# Side-chain chemistry of a minibinder against a bacterial helix-turn-helix domain protein

The site on this target, a bacterial helix-turn-helix domain protein, posed a mixed chemical problem. Its helices, strands and loops set hydrophobic side chains beside charged ones, so a binder had to cover nonpolar surface without burying unpaired polar groups.

Target sequence: MSLGQKIGRLRQERGLTLQEVSEGSGLTPSFLSRLERDKVNISVANLRKLAQFFSVQMTHFFEGEDDQQLGQVVRVADRVRLSLDDAPVQVFSLLPPNSDLDARLIEAYPGSSQQGFSSRGSQMVHVLAGHVRYTLGEEQYDLAPGDTLFFRDDTAYSWTNTGHSIATMLTVSTLNPRDER

Starting minibinder, 64 residues: SSIPRVKINLKNKKDMKMLQKLFAKEGLDVDPDNVDKNDILQLLGHAVRSDEFYNDYLELKRQQ

Computed backbone of the complex, before any changes:
Amino acid sequence: MSLGQKIGRLRQERGLTLQEVSEGSGLTPSFLSRLERDKVNISVANLRKLAQFFSVQMTHFFEGEDDQQLGQVVRVADRVRLSLDDAPVQVFSLLPPNSDLDARLIEAYPGSSQQGFSSRGSQMVHVLAGHVRYTLGEEQYDLAPGDTLFFRDDTAYSWTNTGHSIATMLTVSTLNPRDER
Amino acid sequence: SSIPRVKINLKNKKDMKMLQKLFAKEGLDVDPDNVDKNDILQLLGHAVRSDEFYNDYLELKRQQ
Repeated sequence: MSLGQKIGRLRQERGLTLQEVSEGSGLTPSFLSRLERDKVNISVANLRKLAQFFSVQMTHFFEGEDDQQLGQVVRVADRVRLSLDDAPVQVFSLLPPNSDLDARLIEAYPGSSQQGFSSRGSQMVHVLAGHVRYTLGEEQYDLAPGDTLFFRDDTAYSWTNTGHSIATMLTVSTLNPRDER
Repeated sequence: SSIPRVKINLKNKKDMKMLQKLFAKEGLDVDPDNVDKNDILQLLGHAVRSDEFYNDYLELKRQQ
């Protein structure tokens, strides 16, 4: 079943007209009609708008029969590596099964670091191995194996592997869409 | 036990062009210069479970 067919099916299951979806998503009825018939591609940003309107994840439109189960397993072989092969910081996407989470495994060589900004949700980091220092604004937090640091959205952060071995961290972030009420 | 079979660097121009081609087959337009990386990660997490997607990825990798 194509992306357009899945969108059309969801609209019909909800008993909605093209006009009602248009009013809720900001996409024109003509565009929606062509999209449902696979006559036009949709941008990621516009697919997110549709998903928000239907109160589903963007991944809902790509789910197969196995994705209808209560749980989904992400096997190691199915992870996506988000870093260069030779980078001192290796990042693997674990991708959570629901819309509000992003989970990553990070393996960092001694002395390596990254910077970031938590703009759309809260983040936690849990240290599985090694030692890292997190900096949140002007505050510093030294983390050892088993430690967890939590911080809220709109937080600039950086971290450094302060140990002598590879540091392994699990990060989980919430992904809250902005509400423009 | 096994290593991840799909390797994508979101900072690499060739990899982002490959993603654009892969998702276009699914009806999705990816603008490499203006896309939320968290959306891409979410979509990739589901897509890599598909043997069809993985075979398409291998074919595009061979053409590079």

Each candidate was made from the template, the best design at that point, and compared with it. All structures and binding effects were computed, and would need experiments to confirm them.

## I8Y/L28F

Carrying I8Y/L28F, the candidate was predicted to bind more weakly than the starting template. The binder's Ile8, in its first strand, had only grazed target Arg81, while its loop residue Leu28 had rested against target Ile42, Val44 and Leu47. The candidate could not be placed reliably, so its contacts were unknown. Either aromatic ring might have crowded its surroundings, and neither was kept.

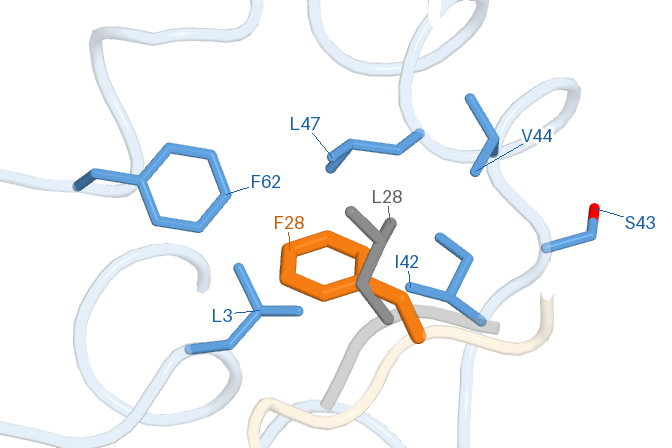
L28F among target residues including Ile42, Val44 and Leu47, with the old side chain gray, the new one orange and the target's residues blue. Only one of the repeated predictions is pictured each time, with dashes for its possible hydrogen bonds; the text follows the consensus of the predictions, so the two can differ.

## I8V/L43R

The I8V/L43R candidate was expected to bind less tightly than the template. Leu43, in the binder's second helix, had lain against target Met58 and Phe62. No dependable model of the new complex emerged. Burying a charge on that nonpolar patch was a plausible cost, though it could not be separated from the shortening of binder Ile8. The template stayed.

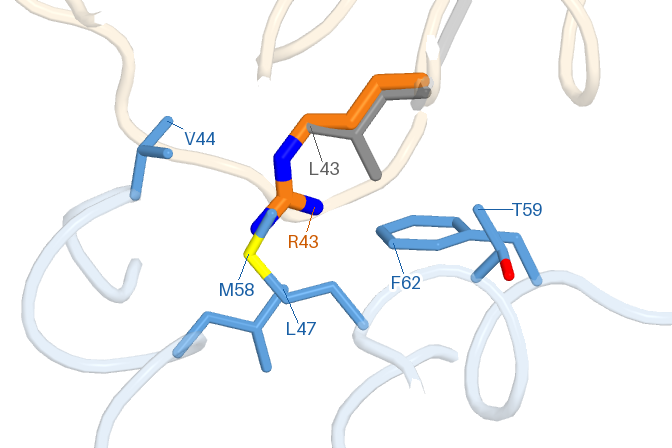
L43R, with the candidate overlaid on the template's pose, near target Val44, Met58 and Phe62.

## D29T

Against the template, D29T won on predicted binding by a wide margin. The binder's loop residue Asp29 had contacted and hydrogen-bonded to target Asn41, while pairing its backbone with target Ile42 and Val44. Thr29 kept that pairing and traded Asn41 for a hydrogen bond to the backbone of target Ser43.

The binder also shifted: its Ile3 met target Val80 and its Pro4 made a backbone hydrogen bond with target Arg81, although its Arg5 approached that same positive residue. Binder Leu28 left target Ile42 and Val44, and binder Val35 left Val44. Threonine, uncharged and β-branched, may have better suited an extended backbone lying close against the target. This candidate became the template.

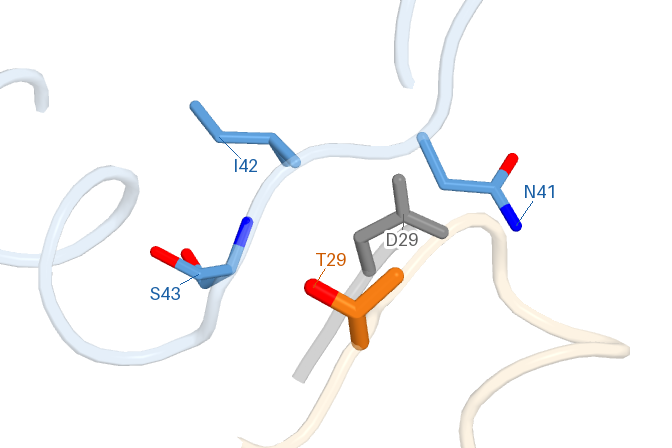
D29T beside target Asn41, Ile42 and Ser43.

## L41W

The binder with L41W was expected to bind less avidly than the template. Leu41, in its second helix, had nestled against target Leu82, Leu84 and Val91, whereas Trp41 only brushed target Arg81. The binder moved, and its Pro4 and Val6 lost their backbone hydrogen bonds to Arg81. The indole was probably too large for the space that leucine had filled, and it was not kept.

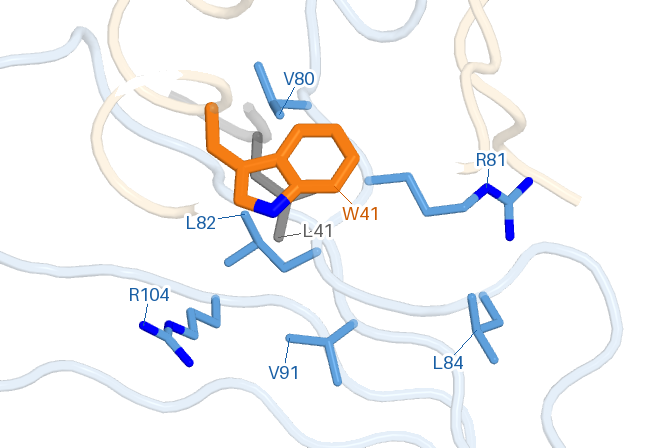
L41W with target Arg81, Leu82, Leu84 and Val91.

## V30W/I40V

With V30W/I40V, the candidate was computed to be a far weaker binder than the template. The binder's loop residue Val30 had made marginal contact with target Val44, and its second-helix Ile40 had bridged target Val44 and Leu84. With no trustworthy placement of the candidate, contacts could not explain the drop, and this pair alone did not distinguish added bulk from lost packing. Both mutations were dropped.

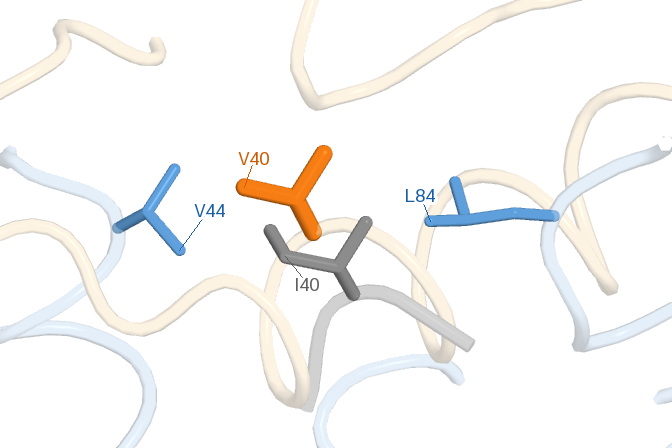
I40V with target Val44 and Leu84.

## A47F

Taken alone, A47F was predicted to tighten binding relative to the template. Ala47, in the binder's second helix, had made no consistent target contact, but Phe47 reached target Phe62. Binder Arg49 switched its hydrogen bond from the backbone of target Asp78 to that of Leu95, and binder His46 lost one to the Phe62 backbone. The new ring likely covered hydrophobic surface beyond a methyl group's reach. A47F joined D29T in the template.

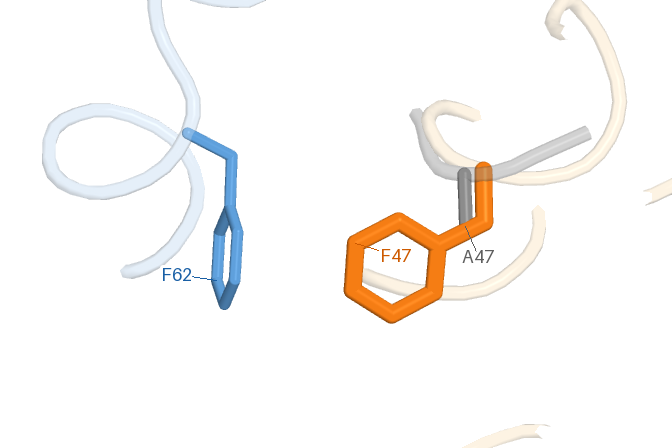
A47F beside target Phe62.

## V6L/V30W

Against the template, V6L/V30W lost heavily on predicted binding. In the binder's strand, Leu6 preserved the backbone hydrogen bonds of Val6 to target Arg81 and Ser83, but not its packing against Leu82. Binder Trp30 now pressed on target Val44, while binder Ile40 lost that contact and binder Gln42 lost target Met58 and Asp102. Tryptophan may have gained its contact at the helix's expense, although Leu6 could also have contributed. The template was unchanged.

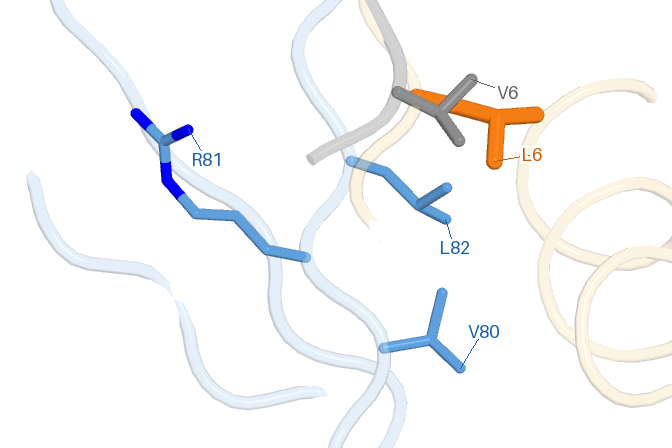
V6L alongside target Val80, Arg81 and Leu82.

## L41A

The binder with L41A was modelled as binding less avidly than the template. Ala41 scarcely reached target Leu82, Leu84 and Arg104, and the contact with Val91 was gone. Together with L41W, this suggested a hydrophobic recess of limited size, underfilled by alanine and overfilled by tryptophan. Leucine stayed.

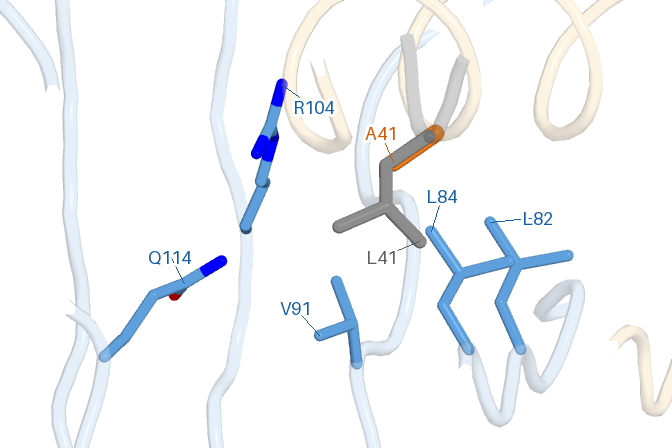
L41A with target Leu82, Leu84, Val91 and Arg104.

## V6Y

Carrying V6Y, the candidate was predicted to be a weaker binder than the template. Tyr6 lay against target Val80, but lacked valine's backbone hydrogen bonds to target Arg81 and Ser83 and its contact with Leu82. Binder Pro4 also lost its bond to Arg81. The bulky ring apparently disrupted the pairing between binder and target strands, and valine was retained.

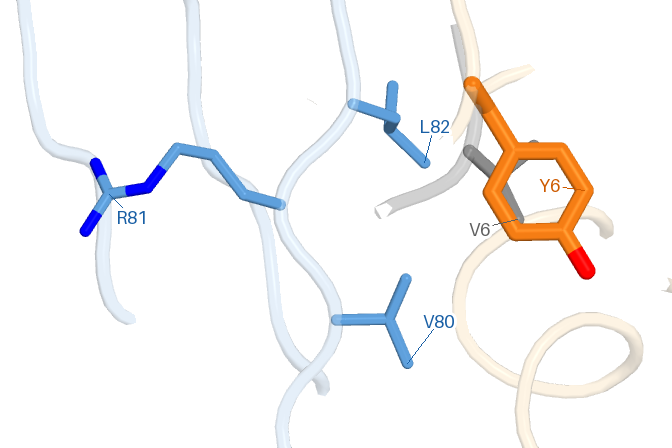
V6Y alongside target Val80, Arg81 and Leu82.

## L10N

On its own, L10N was expected to loosen binding relative to the template. The binder's loop residue Leu10 had leaned on target Asp85 and hydrogen-bonded to it through its own backbone. Asn10 instead bonded to the Asp85 backbone, without the packing. Other nonpolar contacts also lapsed, including binder Ile40 with target Val44. The polar replacement seemingly did not repay these losses and was set aside.

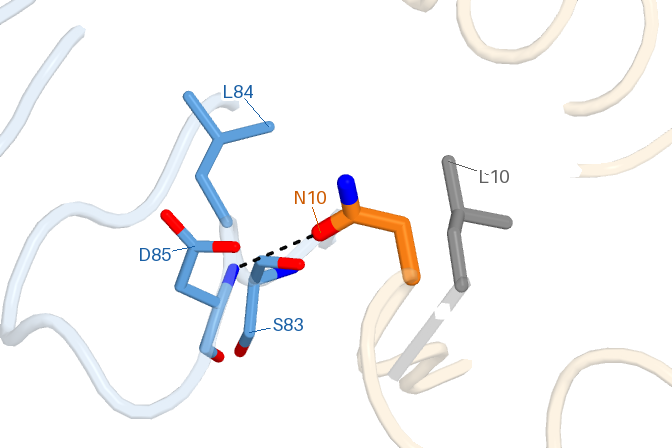
L10N near target Ser83, Leu84 and Asp85.

## I40K

Against the template, I40K lost by a wide margin in computed binding. Where binder Ile40 had spanned target Val44 and Leu84, Lys40 only skimmed Val44. The binder shifted, separating its Ile3 from target Val80 and breaking the backbone bond between its Pro4 and target Arg81. A charged amine was probably costly between hydrophobic side chains. Isoleucine stayed.

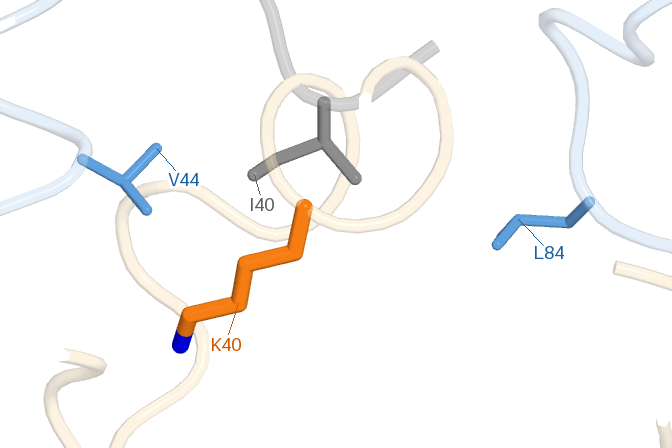
I40K with target Val44 and Leu84.

## N34E

The binder with N34E was expected to bind about as avidly as the template. Both Asn34 and Glu34, in a binder loop, made only glancing contact with target Ala45. The position likely remained exposed enough for water to accommodate the charge. The mutation was not carried forward.

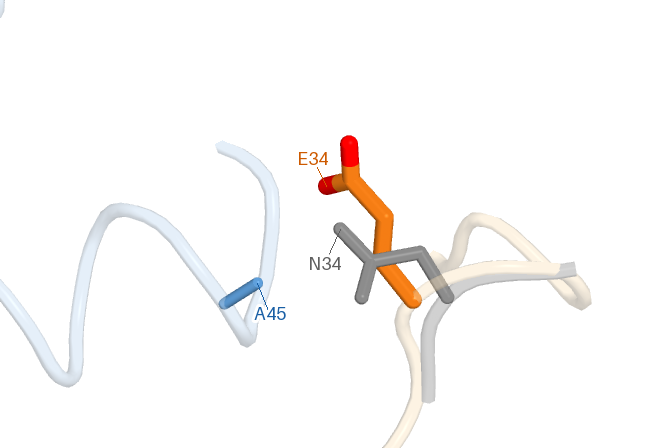
N34E near target Ala45.

## I40V

Carrying I40V, the candidate was predicted to bind much like the template, which was retained. Binder Val40 kept target Leu84 but lost Val44, which binder Val35 now touched. A smaller hydrophobic residue thus appeared acceptable where lysine had not been. This also pointed to V30W as the main liability in V30W/I40V, although the template had since changed and V30W was never tried alone.

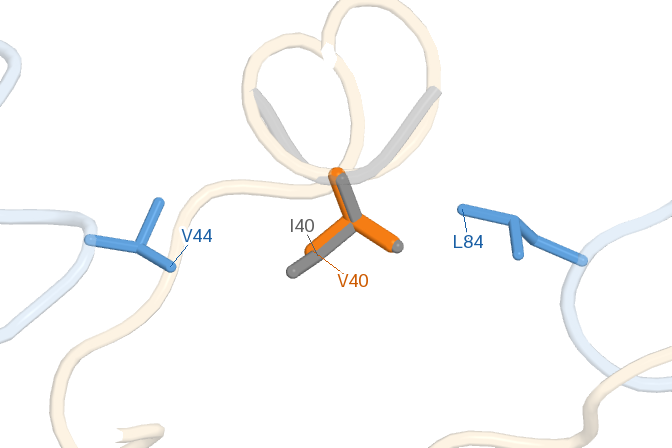
I40V beside target Val44 and Leu84.

## R5E/H46V

The R5E/H46V candidate was predicted to bind more tightly than the template. In the binder's strand, Arg5 had held a positive charge close to target Arg81. Glu5 still lay against Arg81, removed that like-charge pairing and hydrogen-bonded to target Ser83. In the second helix, Val46 kept the contacts of His46 with target Thr59 and Pro97 but gave up Phe62. Relief of repulsion was a reasonable explanation, but neither mutation was isolated. Both entered the template.

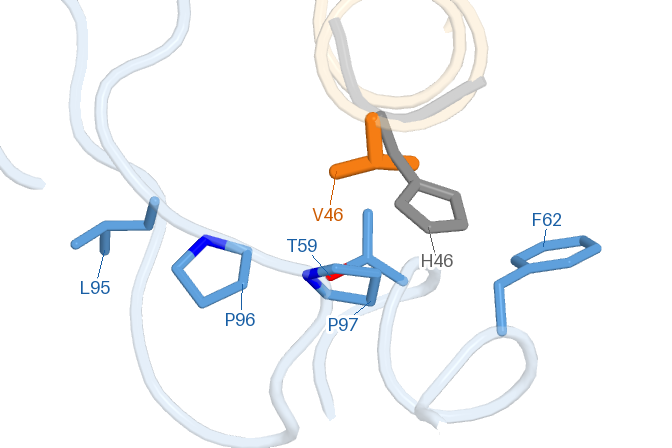
H46V with target Thr59, Phe62 and Pro97.

## F23I/F47L

Against the template, F23I/F47L lost on predicted binding. Phe23, in the binder's first helix, had rested on target Val44, which Ile23 hardly reached. Binder Leu47 still met target Phe62, while binder Leu10 moved from target Asp85 to Leu84. Either smaller side chain might have buried less surface than the ring it replaced, and neither was kept.

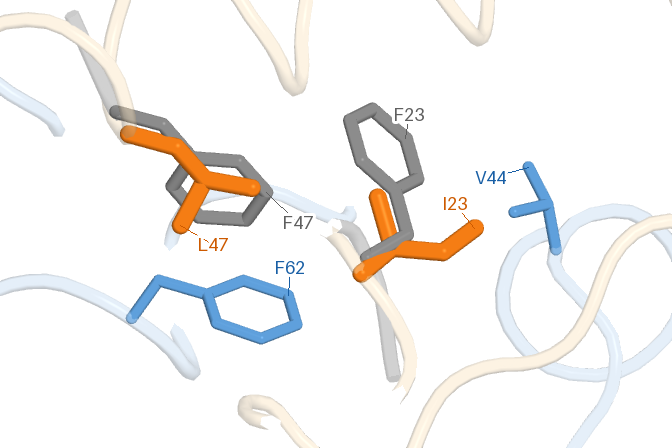
F23I and F47L with target Val44 and Phe62.

## The resulting design

The best design carried R5E/D29T/H46V/A47F. It was predicted to bind far better than the start, and its interface was modelled with confidence.

Final sequence: SSIPEVKINLKNKKDMKMLQKLFAKEGLTVDPDNVDKNDILQLLGVFVRSDEFYNDYLELKRQQ

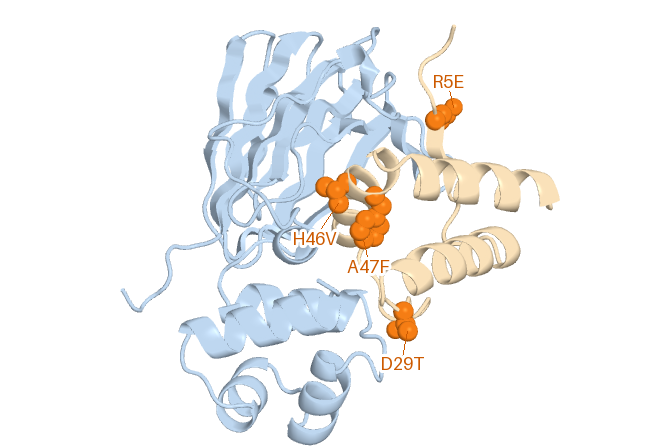
The whole final complex, with the target pale blue, the binder pale orange and the side chains that differ from the start as orange spheres.

## What this target wants from a binder

The predictions favored backbone pairing in two places: binder residues 4 to 8 along target Arg81 to Asp85, and binder Gly27 and Thr29 along target Ile42 to Val44. Compact, β-branched Val6 and Thr29 suited these stretches. Glutamate at binder position 5, beside target Arg81, was favored in combination with Val46.

They also favored closely fitted hydrophobic side chains on the binder's second helix: isoleucine or valine at 40 against target Leu84, leucine at 41 against target Leu82, Leu84 and Val91, and phenylalanine at 47 against target Phe62. Outside the helix, Leu10 was preferred to asparagine. Support for binder Phe23, Leu28 and Leu43 came only from paired mutations, while peripheral position 34 tolerated a negative charge.

The predictions argued against lysine at binder position 40, much larger or smaller residues at 41 and tyrosine at 6. Less directly, they also disfavored arginine at 43 and tryptophan at 30.